Target, YdhG-like domain-containing protein (the sequence may be one domain of it): MTFARDPRVDDYIGALPAWQQEICERVRGLIHDADPAVVETIKRTVQPYFVLDGNVCALLAARDHVNVFLYDGAMVPDPEGIITAGHDNATARTVAFREGEPINERALLAMFRAIIANNRAGGWRKLKADPDRRPGL

Starting design, an antibody Fv with heavy and light variable domains: VH: QVQLKESGPGLVAPSQSLSITCTVSGLSLTPSFDNWVRQPPGKGLEWLGMIWYRDEKNYNSTLKSRLSISKDNSKSQIFLKMNSLQTIDDARYYCVRVGLSPSQPTYWGQGTLVTVSA VL: QAVVTQESALTTSPGETVTLTCRSSTGAVTEEYIANWVQEKPDHLFTGLIGATSNRLPGVPARFSGSLIGDKAALTITGAQTEDEAIYFCALYGDNGIVFGGGTKLTVL

A model of the two together, with the target as the first chain:
């Protein structure tokens, strides 16, 4: 891979069952493909976060699924309906993957790009206050 | 069967330092992070800090200036050092191993009682 | 400083379903949260029950489940048993470390 890896993110993913490692590494690759300036870090003490001018997404593995938590996912289009949870949240959305489920990589990459575009434009709070600045609409 | 056992001094004079050793026995198959937690008599739990598998550390911000956490993987030991103890530091001190995998249990030691004698 | 709030005490009966809640002063608990639940029994016996809000840890009885209810994390015991009488702590993972709630004393009569 051509991106800078955070060893703590490597540890988190490396401790998972093989099917979850595959999902997390594929999603990790897509996040970095969305913009080469994306940085990996740990937030909430132990949780992998991917950031560029604000949070883009976070990973959370449970025994039977992997959650990809999309920061400000409500502020971007979801024309293929890939969001699986969080519709009651004000801004955040979740894409959950279970073992054997295909990743719609094109749709997920498009969502990452839209979230990053909103972050670069000053974030959702600024976009809410000035609707004409919403490039991800 | 993974077991954690804390070993500490029992009594500590005021203003002195506390050193506690957590010894891990049994087979641990996945990377983990190790925590120190305390429970004052009759009160709830307070997180003190943690050490990652790769020696990265995170401390309770209100206690950070008095705390040092380290480990010796060759001996399967985790260490807590706390400076400048006062009677408010009376508690049972626990080491807690949390696995990074959702398939791993969380292991708690029995805890060791520390009393700061006035 | 986050304050994590739990019911101080709850009473239930064998066979009943009981739900304990965990609220953060800093905002709603959402799907991204690492919310853990821990059981304390005499004498100072701590057992981890739930990680990542809903992930039942290995060896934990199936009657224990974790979820979100509204803006709070929740621990539900479906079909409570007398051995479930204990103190239950939630722990929320924040940016400045882990914060425990005050604990809920569950009585099973």
């Amino acid at each position: 891979m051509t991106f800078a890896r955070d060893p703590r993110v490597d540890d988190y993913i490396g401790a998972l069952p093989a099917w979850q490692q595959e999902i997390c590494e594929r999603v990790r690759g897509l996040i970095h493909d969305a913009d080469p300036a994306v940085v990996e870090t740990i937030k909430r003490t132990v949780q992998p976060y991917f950031v560029l001018d604000g949070n883009v997404c976070a990973l959370l593995a449970a025994r039977d699924h992997v959650n990809v938590f999309l920061y400000d996912g409500a502020m971007v289009p979801d024309p293929e309906g890939i969001i699986t949870a969080g519709h009651d949240n004000a801004t955040a959305r979740t894409v959950a993957f279970r073992e054997g489920e295909p990743i719609n990589e094109r749709a997920l990459l498009a969502m990452f790009r839209a979230i990053i575009a909103n972050n670069r434009a000053g974030g959702w709070r600024k976009l809410k206050a000035d609707p004409d600045r919403r490039p991800g609409l | 069967q993974v077991q954690l056992k804390e070993s500490g001094p029992g009594l500590v004079a005021p203003s002195q330092s506390l050193s506690i050793t957590c010894t891990v026995s049994g087979l641990s198959l996945t990377p983990s992070f190790d925590n120190w937690v305390r429970q004052p008599p009759g009160k709830g739990l307070e997180w003190l800090g943690m050490i990652w598998y790769r020696d990265e550390k995170n401390y309770n911000s209100t206690l950070k200036s008095r705390l040092s956490i380290s480990k010796d993987n060759s001996k399967s030991q985790i260490f807590l050092k706390m400076n400048s103890l006062q009677t408010i530091d009376d508690a049972r001190y626990y080491c807690v191993r949390v696995g990074l995998s959702p398939s791993q249990p969380t292991y708690w030691g029995q805890g060791t009682l520390v009393t700061v004698s006035a | 400083q986050a304050v994590v709030t739990q019911e101080s005490a709850l009473t239930t009966s064998p066979g009943e379903t009981v739900t304990l809640t965990c609220r953060s002063s800093t905002g709603a608990v959402t799907e991204e949260y690492i919310a853990n639940w821990v059981q304390e029994k005499p004498d100072h016996l701590f057992t981890g029950l739930i990680g990542a809000t809903s992930n039942r840890l290995p060896g934990v009885p199936a009657r224990f489940s974790g979820s979100l209810i509204g803006d709070k994390a929740a621990l539900t015991i479906t079909g409570a048993q007398t051995e479930d009488e204990a103190i239950y702590f939630c722990a929320l993972y924040g940016d400045n470390g882990i914060v425990f709630g005050g604990g809920t004393k569950l009585t099973v009569l």

Residues are numbered sequentially along each chain. Binder residues are marked heavy or light; all others belong to the target. Structures and outcomes alike come from a prediction model, not from measurement, and real binding may differ.

The site mixes nonpolar surface (Leu16, Pro17, Ile42, Val46, Leu60, Ala61, Ala62) with charged residues (Arg8, Asp11, Arg44, Arg63) and the aromatic residues Tyr49, Phe69 and Tyr71. In the starting design, heavy Trp52 covers Arg8, Ile42 and Val46, heavy Arg54 forms a salt bridge with Asp11, and heavy Leu100 lies against Asp11 and Ala15. Light Glu32 pairs with Arg44, light Tyr93 covers Arg44, Thr45 and Val46, and light Asn55 meets Ala62 and Arg63.

## Mutant 1

The substitutions are light E32P, N55H and L57D. Light Glu32 forms a salt bridge with Arg44 and hydrogen bonds with Tyr49 and Tyr71, while its backbone bonds to Gln47. Light Asn55 hydrogen-bonds to the backbone of Arg63, which light Leu57 only grazes. The mutant is disfavored by the calculation, and the starting design stays the running best. Light Pro32 keeps the backbone bond to Gln47 and touches Phe69 and Tyr71, but loses Arg44. Light His55 still rests on Arg63; light Asp57 touches nothing. Proline is compact and uncharged, so the lost hold on Arg44 may contribute.

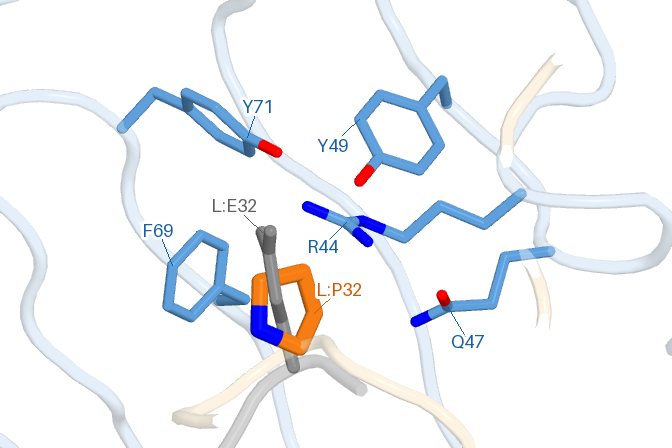
Light E32P beside target Arg44, Gln47, Tyr49, Phe69 and Tyr71, with the old side chain gray, the new one orange and the target blue. Dashes in these pictures mark polar contacts in a single prediction; the discussion ignores those that don't recur across predictions.

## Mutant 2

Heavy S103F is combined with light N55S. Heavy Ser103 makes no lasting contact with the target, whereas light Asn55 touches Ala62 and Arg63 and hydrogen-bonds to the backbone of Arg63. This mutant is a better predicted binder than the starting design and becomes the running best. Heavy Phe103 now covers Ala61, Ala62 and Arg63, displacing much of heavy Pro102's contact. Light Ser55 keeps the bond to Arg63 but gives up Ala62. The large nonpolar ring at heavy 103 probably suits the alanines, though the two substitutions are not separated.

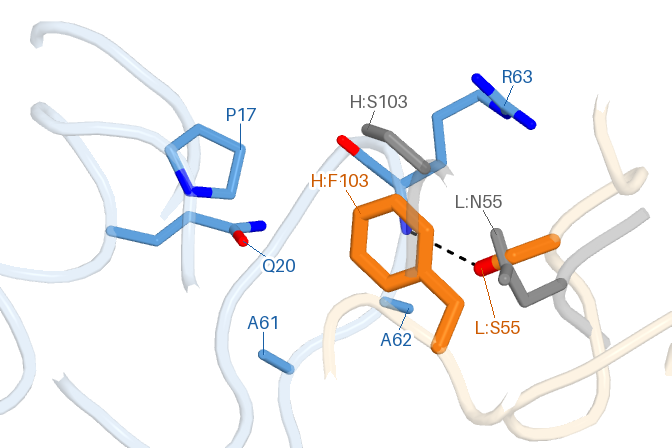
Heavy S103F and light N55S near target Pro17, Gln20, Ala61, Ala62 and Arg63.

## Mutant 3

Heavy Q104D and light L57I are introduced together. Heavy Gln104 rests on Val46, and light Leu57 only brushes Arg63. The calculation disfavors the pair, leaving the running best unchanged. Neither new side chain holds a contact with the target. Heavy Phe103 shifts toward Pro17 and Gln20, leaving Ala61, and heavy Thr30 loses Ala15. Aspartate is shorter than glutamine and charged, so it is likely a weaker partner for nonpolar Val46.

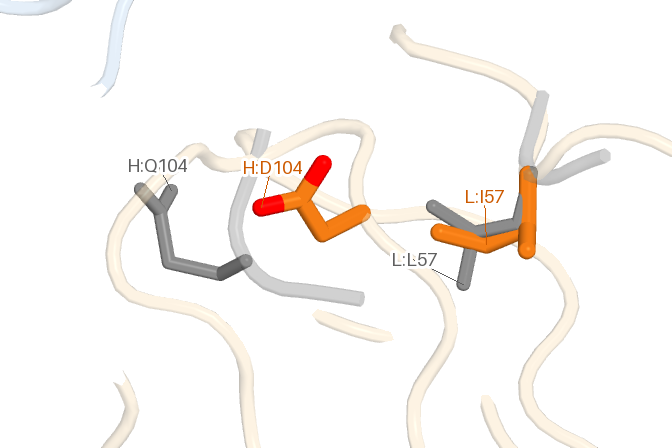
Heavy Q104D and light L57I, with the old binder laid onto the new pose and no target residue close enough to be drawn.

## Mutant 4

The substitutions are heavy D55G, light E32Q and light Y33H. Heavy Asp55 has no lasting contact. Light Glu32 pairs with Arg44, lies against Phe69 and bonds to Gln47 through its backbone; light Tyr33 also covers Arg44. The mutant is favored by the calculation and becomes the running best. Light Gln32 gives up the salt bridge but stays against Arg44 and Phe69, and its side chain hydrogen-bonds with Gln47 and Tyr49. Light His33 merely grazes Arg44, and heavy Gly55 touches nothing. An uncharged, polar glutamine may suit this mixed pocket, but the gain cannot be assigned to it alone.

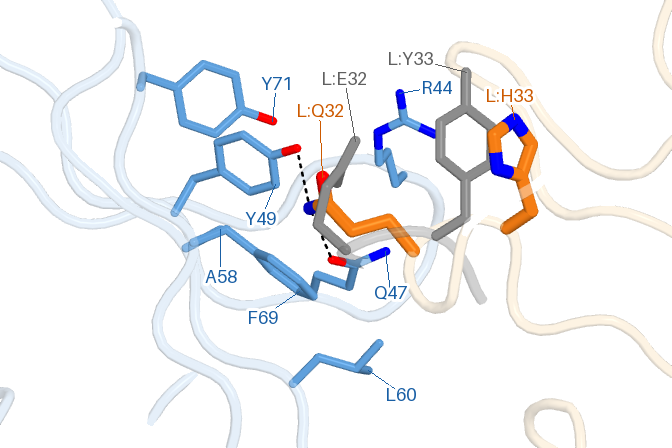
Light E32Q and Y33H around target Arg44, Gln47, Tyr49, Ala58, Leu60, Phe69 and Tyr71.

## Mutant 5

Heavy W52I comes with light G97Y. Heavy Trp52 covers Arg8 and Ile42; light Gly97 lightly touches Thr45. The calculation finds this mutant about level with the running best, which is retained. Heavy Ile52 only grazes Thr45, and light Tyr97 has no lasting contact. Meanwhile heavy Glu56 gains a salt bridge with Arg8, which may offset some of the contact lost with tryptophan.

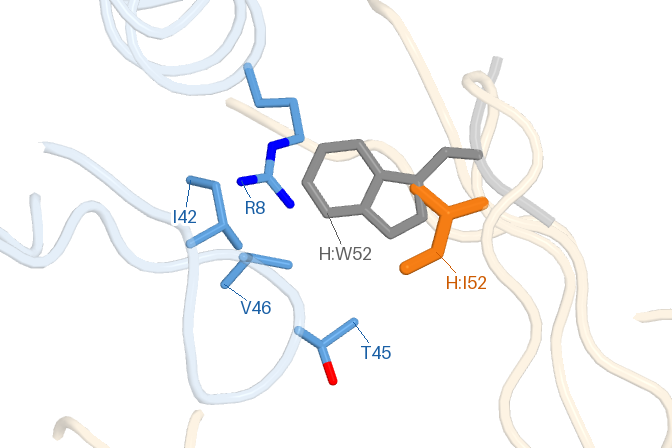
Heavy W52I near target Arg8, Ile42, Thr45 and Val46.

## Mutant 6

Here heavy V98Q joins light D95I. Heavy Val98 does not contact the target, and light Asp95 only skims Arg44. The result is a better predicted binder and the new running best. Heavy Gln98 remains without contact, while light Ile95 lightly touches Arg44 and Thr45. Elsewhere, heavy Glu56 gains a salt bridge with Arg8, and the backbone of light Gly94 bonds to Thr45. The direct contacts of the two new residues do not explain the improvement.

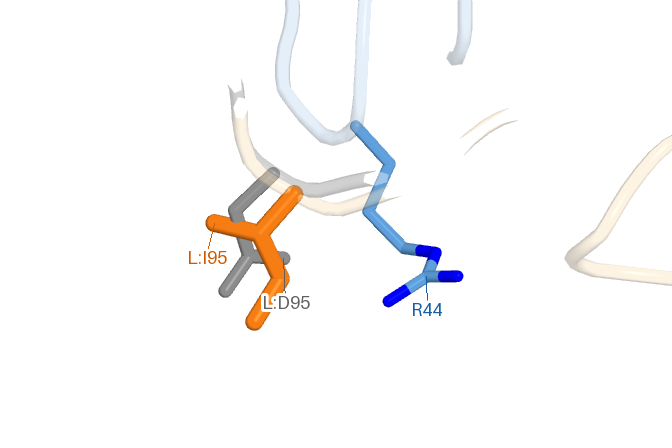
Light D95I beside target Arg44.

## Mutant 7

The substitutions are heavy E56M, heavy L100A and light S55N. Heavy Glu56 forms a salt bridge with Arg8, heavy Leu100 rests on Asp11, and light Ser55 hydrogen-bonds to the backbone of Arg63. Together they make a poorer predicted binder, so the running best stands. Heavy Met56 still covers Arg8 but cannot pair with its charge. Heavy Ala100 has only slight contact with Asp11 and Tyr12, and light Asn55 loses its hydrogen bond. The missing salt bridge is one plausible cause among the three changes.

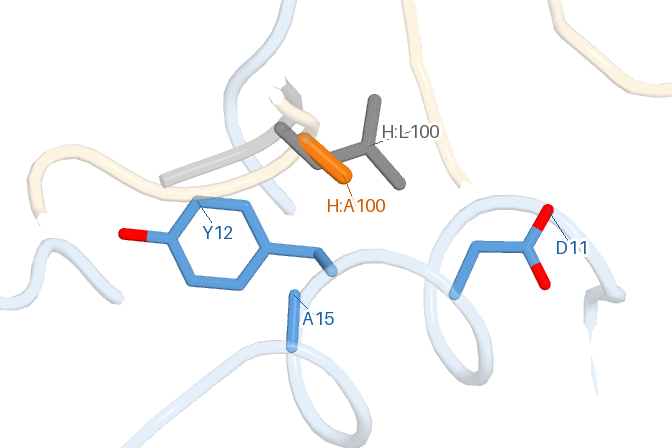
Heavy L100A near target Asp11, Tyr12 and Ala15.

## Mutant 8

Heavy L100Y, light S54R and light Y93L are tested together. Heavy Leu100 lies against Asp11, and light Ser54 brushes Arg63. Light Tyr93 covers Thr45 and Val46, with a backbone bond to Arg44. The calculation strongly disfavors this mutant; the running best does not change. Heavy Tyr100 reaches both Asp11 and Tyr12, and light Arg54 skims Arg63 and His65. Light Leu93 keeps the backbone bond and touches Arg44 and Thr45, but leaves Val46. With so much contact preserved, the size of the drop remains unexplained.

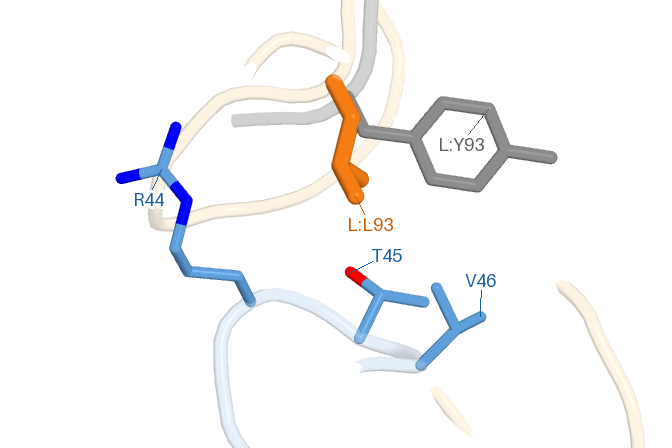
Light Y93L beside target Arg44, Thr45 and Val46.

## Mutant 9

This mutant carries heavy L100N, light Y93D and light I95D. Heavy Leu100 rests on Asp11, light Tyr93 covers Thr45 and Val46, and light Ile95 grazes Arg44 and Thr45. It is a poorer predicted binder, and the running best is kept. Heavy Asn100 still meets Asp11. Light Asp93 lies against Arg44 and hydrogen-bonds with Thr45, while light Asp95 forms a salt bridge with Arg44. Light Gly94 and Gly97 lose their backbone bonds to Thr45. Two negative charges so close in the same loop may repel each other, offsetting the attraction to Arg44.

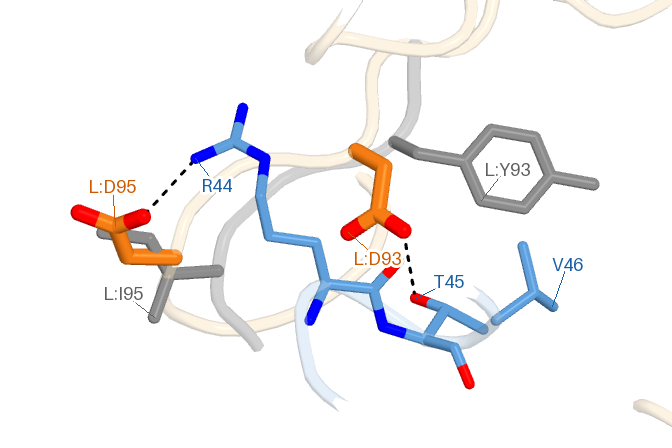
Light Y93D and I95D near target Arg44, Thr45 and Val46.

## Mutant 10

Heavy W52D is paired with light S55D. Heavy Trp52 covers Arg8, Ile42 and Val46, and light Ser55 hydrogen-bonds to the backbone of Arg63. The calculation disfavors the combination, and the running best remains in place. Heavy Asp52 loses all lasting contact, and heavy Arg54 loses its salt bridge with Asp11. Light Asp55 keeps its hydrogen bond and adds contact with Ala62 and Arg63. A small, charged aspartate probably cannot replace tryptophan's nonpolar surface over Ile42 and Val46.

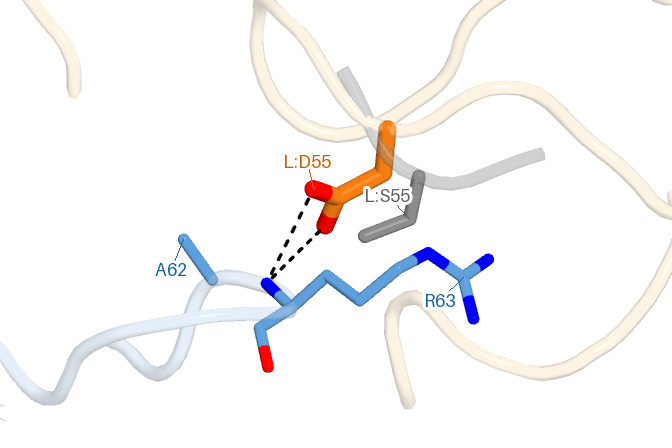
Light S55D beside target Ala62 and Arg63.

## Mutant 11

The substitutions are heavy F33I, light I34A and light G94F. Heavy Phe33 rests on Val46, light Ile34 covers Gln47 and Leu60, and the backbone of light Gly94 bonds to Thr45. The mutant is favored by the calculation and becomes the running best. Heavy Ile33 touches both Thr45 and Val46. Light Ala34 now only grazes its former partners, and light Phe94 skims Arg44 without the old backbone bond. Light Glu31 also reaches Phe69, and light Gln32 hydrogen-bonds with Tyr71. Nonpolar isoleucine is a sensible match for Val46, but its share of the gain is unresolved.

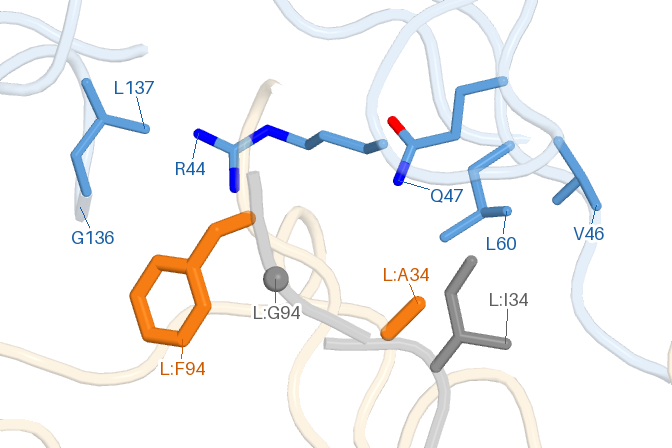
Light I34A and G94F near target Arg44, Val46, Gln47, Leu60, Gly136 and Leu137.

## Mutant 12

Heavy R54L, light Q32M and light L57Y are combined. Heavy Arg54 touches Pro7 and forms a salt bridge with Asp11. Light Gln32 lies against Arg44, Phe69 and Tyr71 and hydrogen-bonds with Tyr49 and Tyr71; light Leu57 grazes Arg63. The predicted effect is neutral, so the running best is retained. Heavy Leu54 barely reaches Pro7 and Asp11. Light Met32 loses the side-chain hydrogen bonds but keeps its other contacts, including the backbone bond to Gln47, and light Tyr57 still only grazes Arg63. Methionine's long nonpolar side chain may compensate by staying against the aromatic residues.

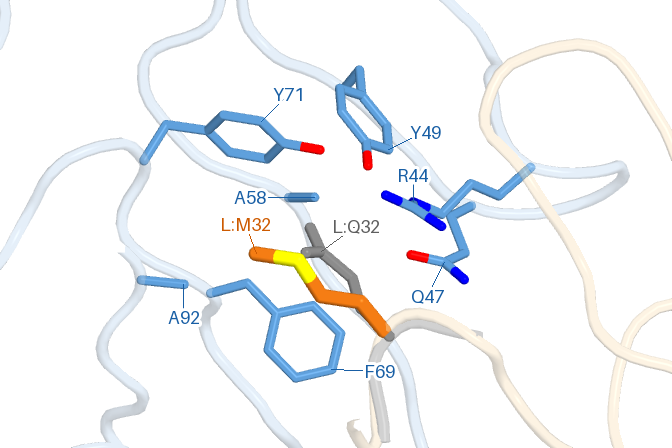
Light Q32M around target Arg44, Gln47, Tyr49, Ala58, Phe69, Tyr71 and Ala92.

## Mutant 13

The changes are heavy F103Y, light Y93K and light I95M. Heavy Phe103 covers Pro17, Gln20 and Arg63. Light Tyr93 lies against Arg44 and Thr45, and light Ile95 against Lys43 and Tyr49; both also make backbone bonds to Arg44. The calculation shows essentially no change, and the running best is kept. Heavy Tyr103 leaves Gln20 but hydrogen-bonds to the backbone of Arg63. Light Lys93 keeps Arg44 and hydrogen-bonds with Thr45, while light Met95 extends to Arg44 and Tyr71. Both light-chain backbone bonds survive, which may help explain the tolerance.

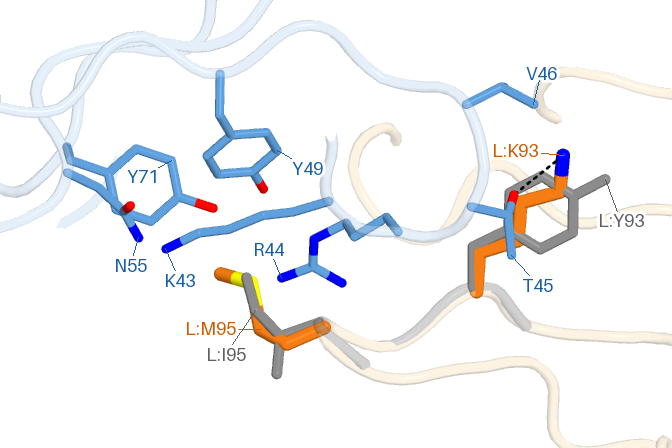
Light Y93K and I95M near target Lys43, Arg44, Thr45, Val46, Tyr49, Asn55 and Tyr71.

## Mutant 14

Light T26I, A34L and S55D are introduced together. Light Thr26 has no lasting contact, light Ala34 grazes Gln47 and Leu60, and light Ser55 hydrogen-bonds to the backbone of Arg63. This is a poorer predicted binder, and the running best stands. Light Ile26 remains without contact, whereas light Leu34 now rests on Leu60. Light Asp55 keeps its bond and adds Ala62 and Arg63. These local gains do not explain the decline; elsewhere, heavy Ile33 loses Thr45 and heavy Pro102 loses its backbone bond to Arg63.

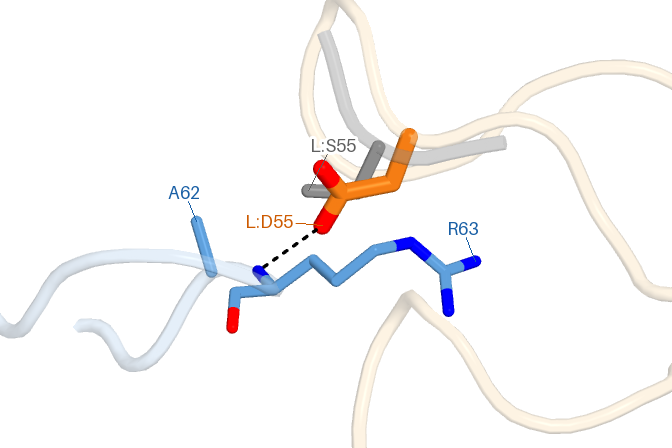
Light S55D near target Ala62 and Arg63.

## Mutant 15

Heavy S101N accompanies heavy F103L. Heavy Ser101 grazes Ala15 and Leu16, while heavy Phe103 covers Pro17, Gln20 and Arg63. The calculation places the mutant level with the running best, which is not replaced. Heavy Asn101 hydrogen-bonds to the backbone of Ala15 and rests on Leu16. Heavy Leu103 retains Pro17 and Arg63 but loses Gln20. Leucine is still bulky and nonpolar, which may be enough at this position.

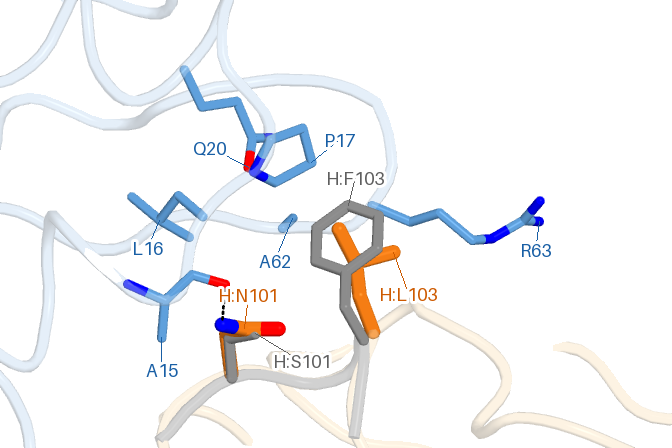
Heavy S101N and F103L near target Ala15, Leu16, Pro17, Gln20, Ala62 and Arg63.

## Final design

The overall best is mutant 11, a far better predicted binder than the starting design.

Final design: VH: QVQLKESGPGLVAPSQSLSITCTVSGLSLTPSIDNWVRQPPGKGLEWLGMIWYRGEKNYNSTLKSRLSISKDNSKSQIFLKMNSLQTIDDARYYCVRQGLSPFQPTYWGQGTLVTVSA VL: QAVVTQESALTTSPGETVTLTCRSSTGAVTEQHAANWVQEKPDHLFTGLIGATSSRLPGVPARFSGSLIGDKAALTITGAQTEDEAIYFCALYFINGIVFGGGTKLTVL

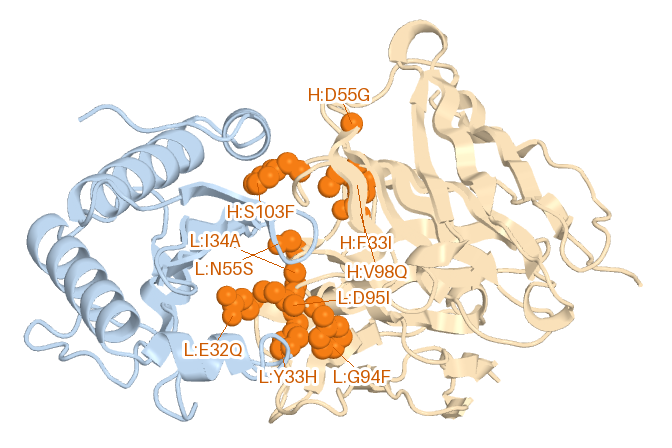
The whole final complex, with the target pale blue, the binder pale orange and the side chains that differ from the start shown as orange spheres.

## What this target favors

Because most substitutions were tested together, these preferences are what the predictions favor, not isolated effects.

On the heavy chain, position 103 favors a bulky, largely nonpolar side chain near Pro17 and Arg63: phenylalanine serves well, and tyrosine and leucine appear tolerated. Position 100 favors leucine beside Asp11 and Tyr12, since alanine, asparagine and tyrosine all occur in disfavored mutants. Position 33 accepts isoleucine against Val46. Position 52 tolerates tryptophan or isoleucine, but aspartate looks unsuitable. Glutamate at 56 can pair with Arg8. Arginine at 54 can pair with Asp11, yet leucine there comes at no clear predicted cost.

On the light chain, position 32 favors a side chain that stays against Arg44 and the nearby aromatic residues. Glutamine does this and methionine appears tolerated, while proline loses Arg44. Tyrosine at 93 and isoleucine at 95 form a good pair around Arg44 and Thr45, with lysine and methionine a tolerated alternative. Serine at 55 is the safest choice for holding the backbone of Arg63.

The main caution concerns added aspartates. At heavy 52 and 104, and at light 55, 93 and 95, they appear only in disfavored mutants, even where they gain contacts or a salt bridge. An attractive charge pairing with Arg44 or Arg63 is therefore not enough to predict a better binder here.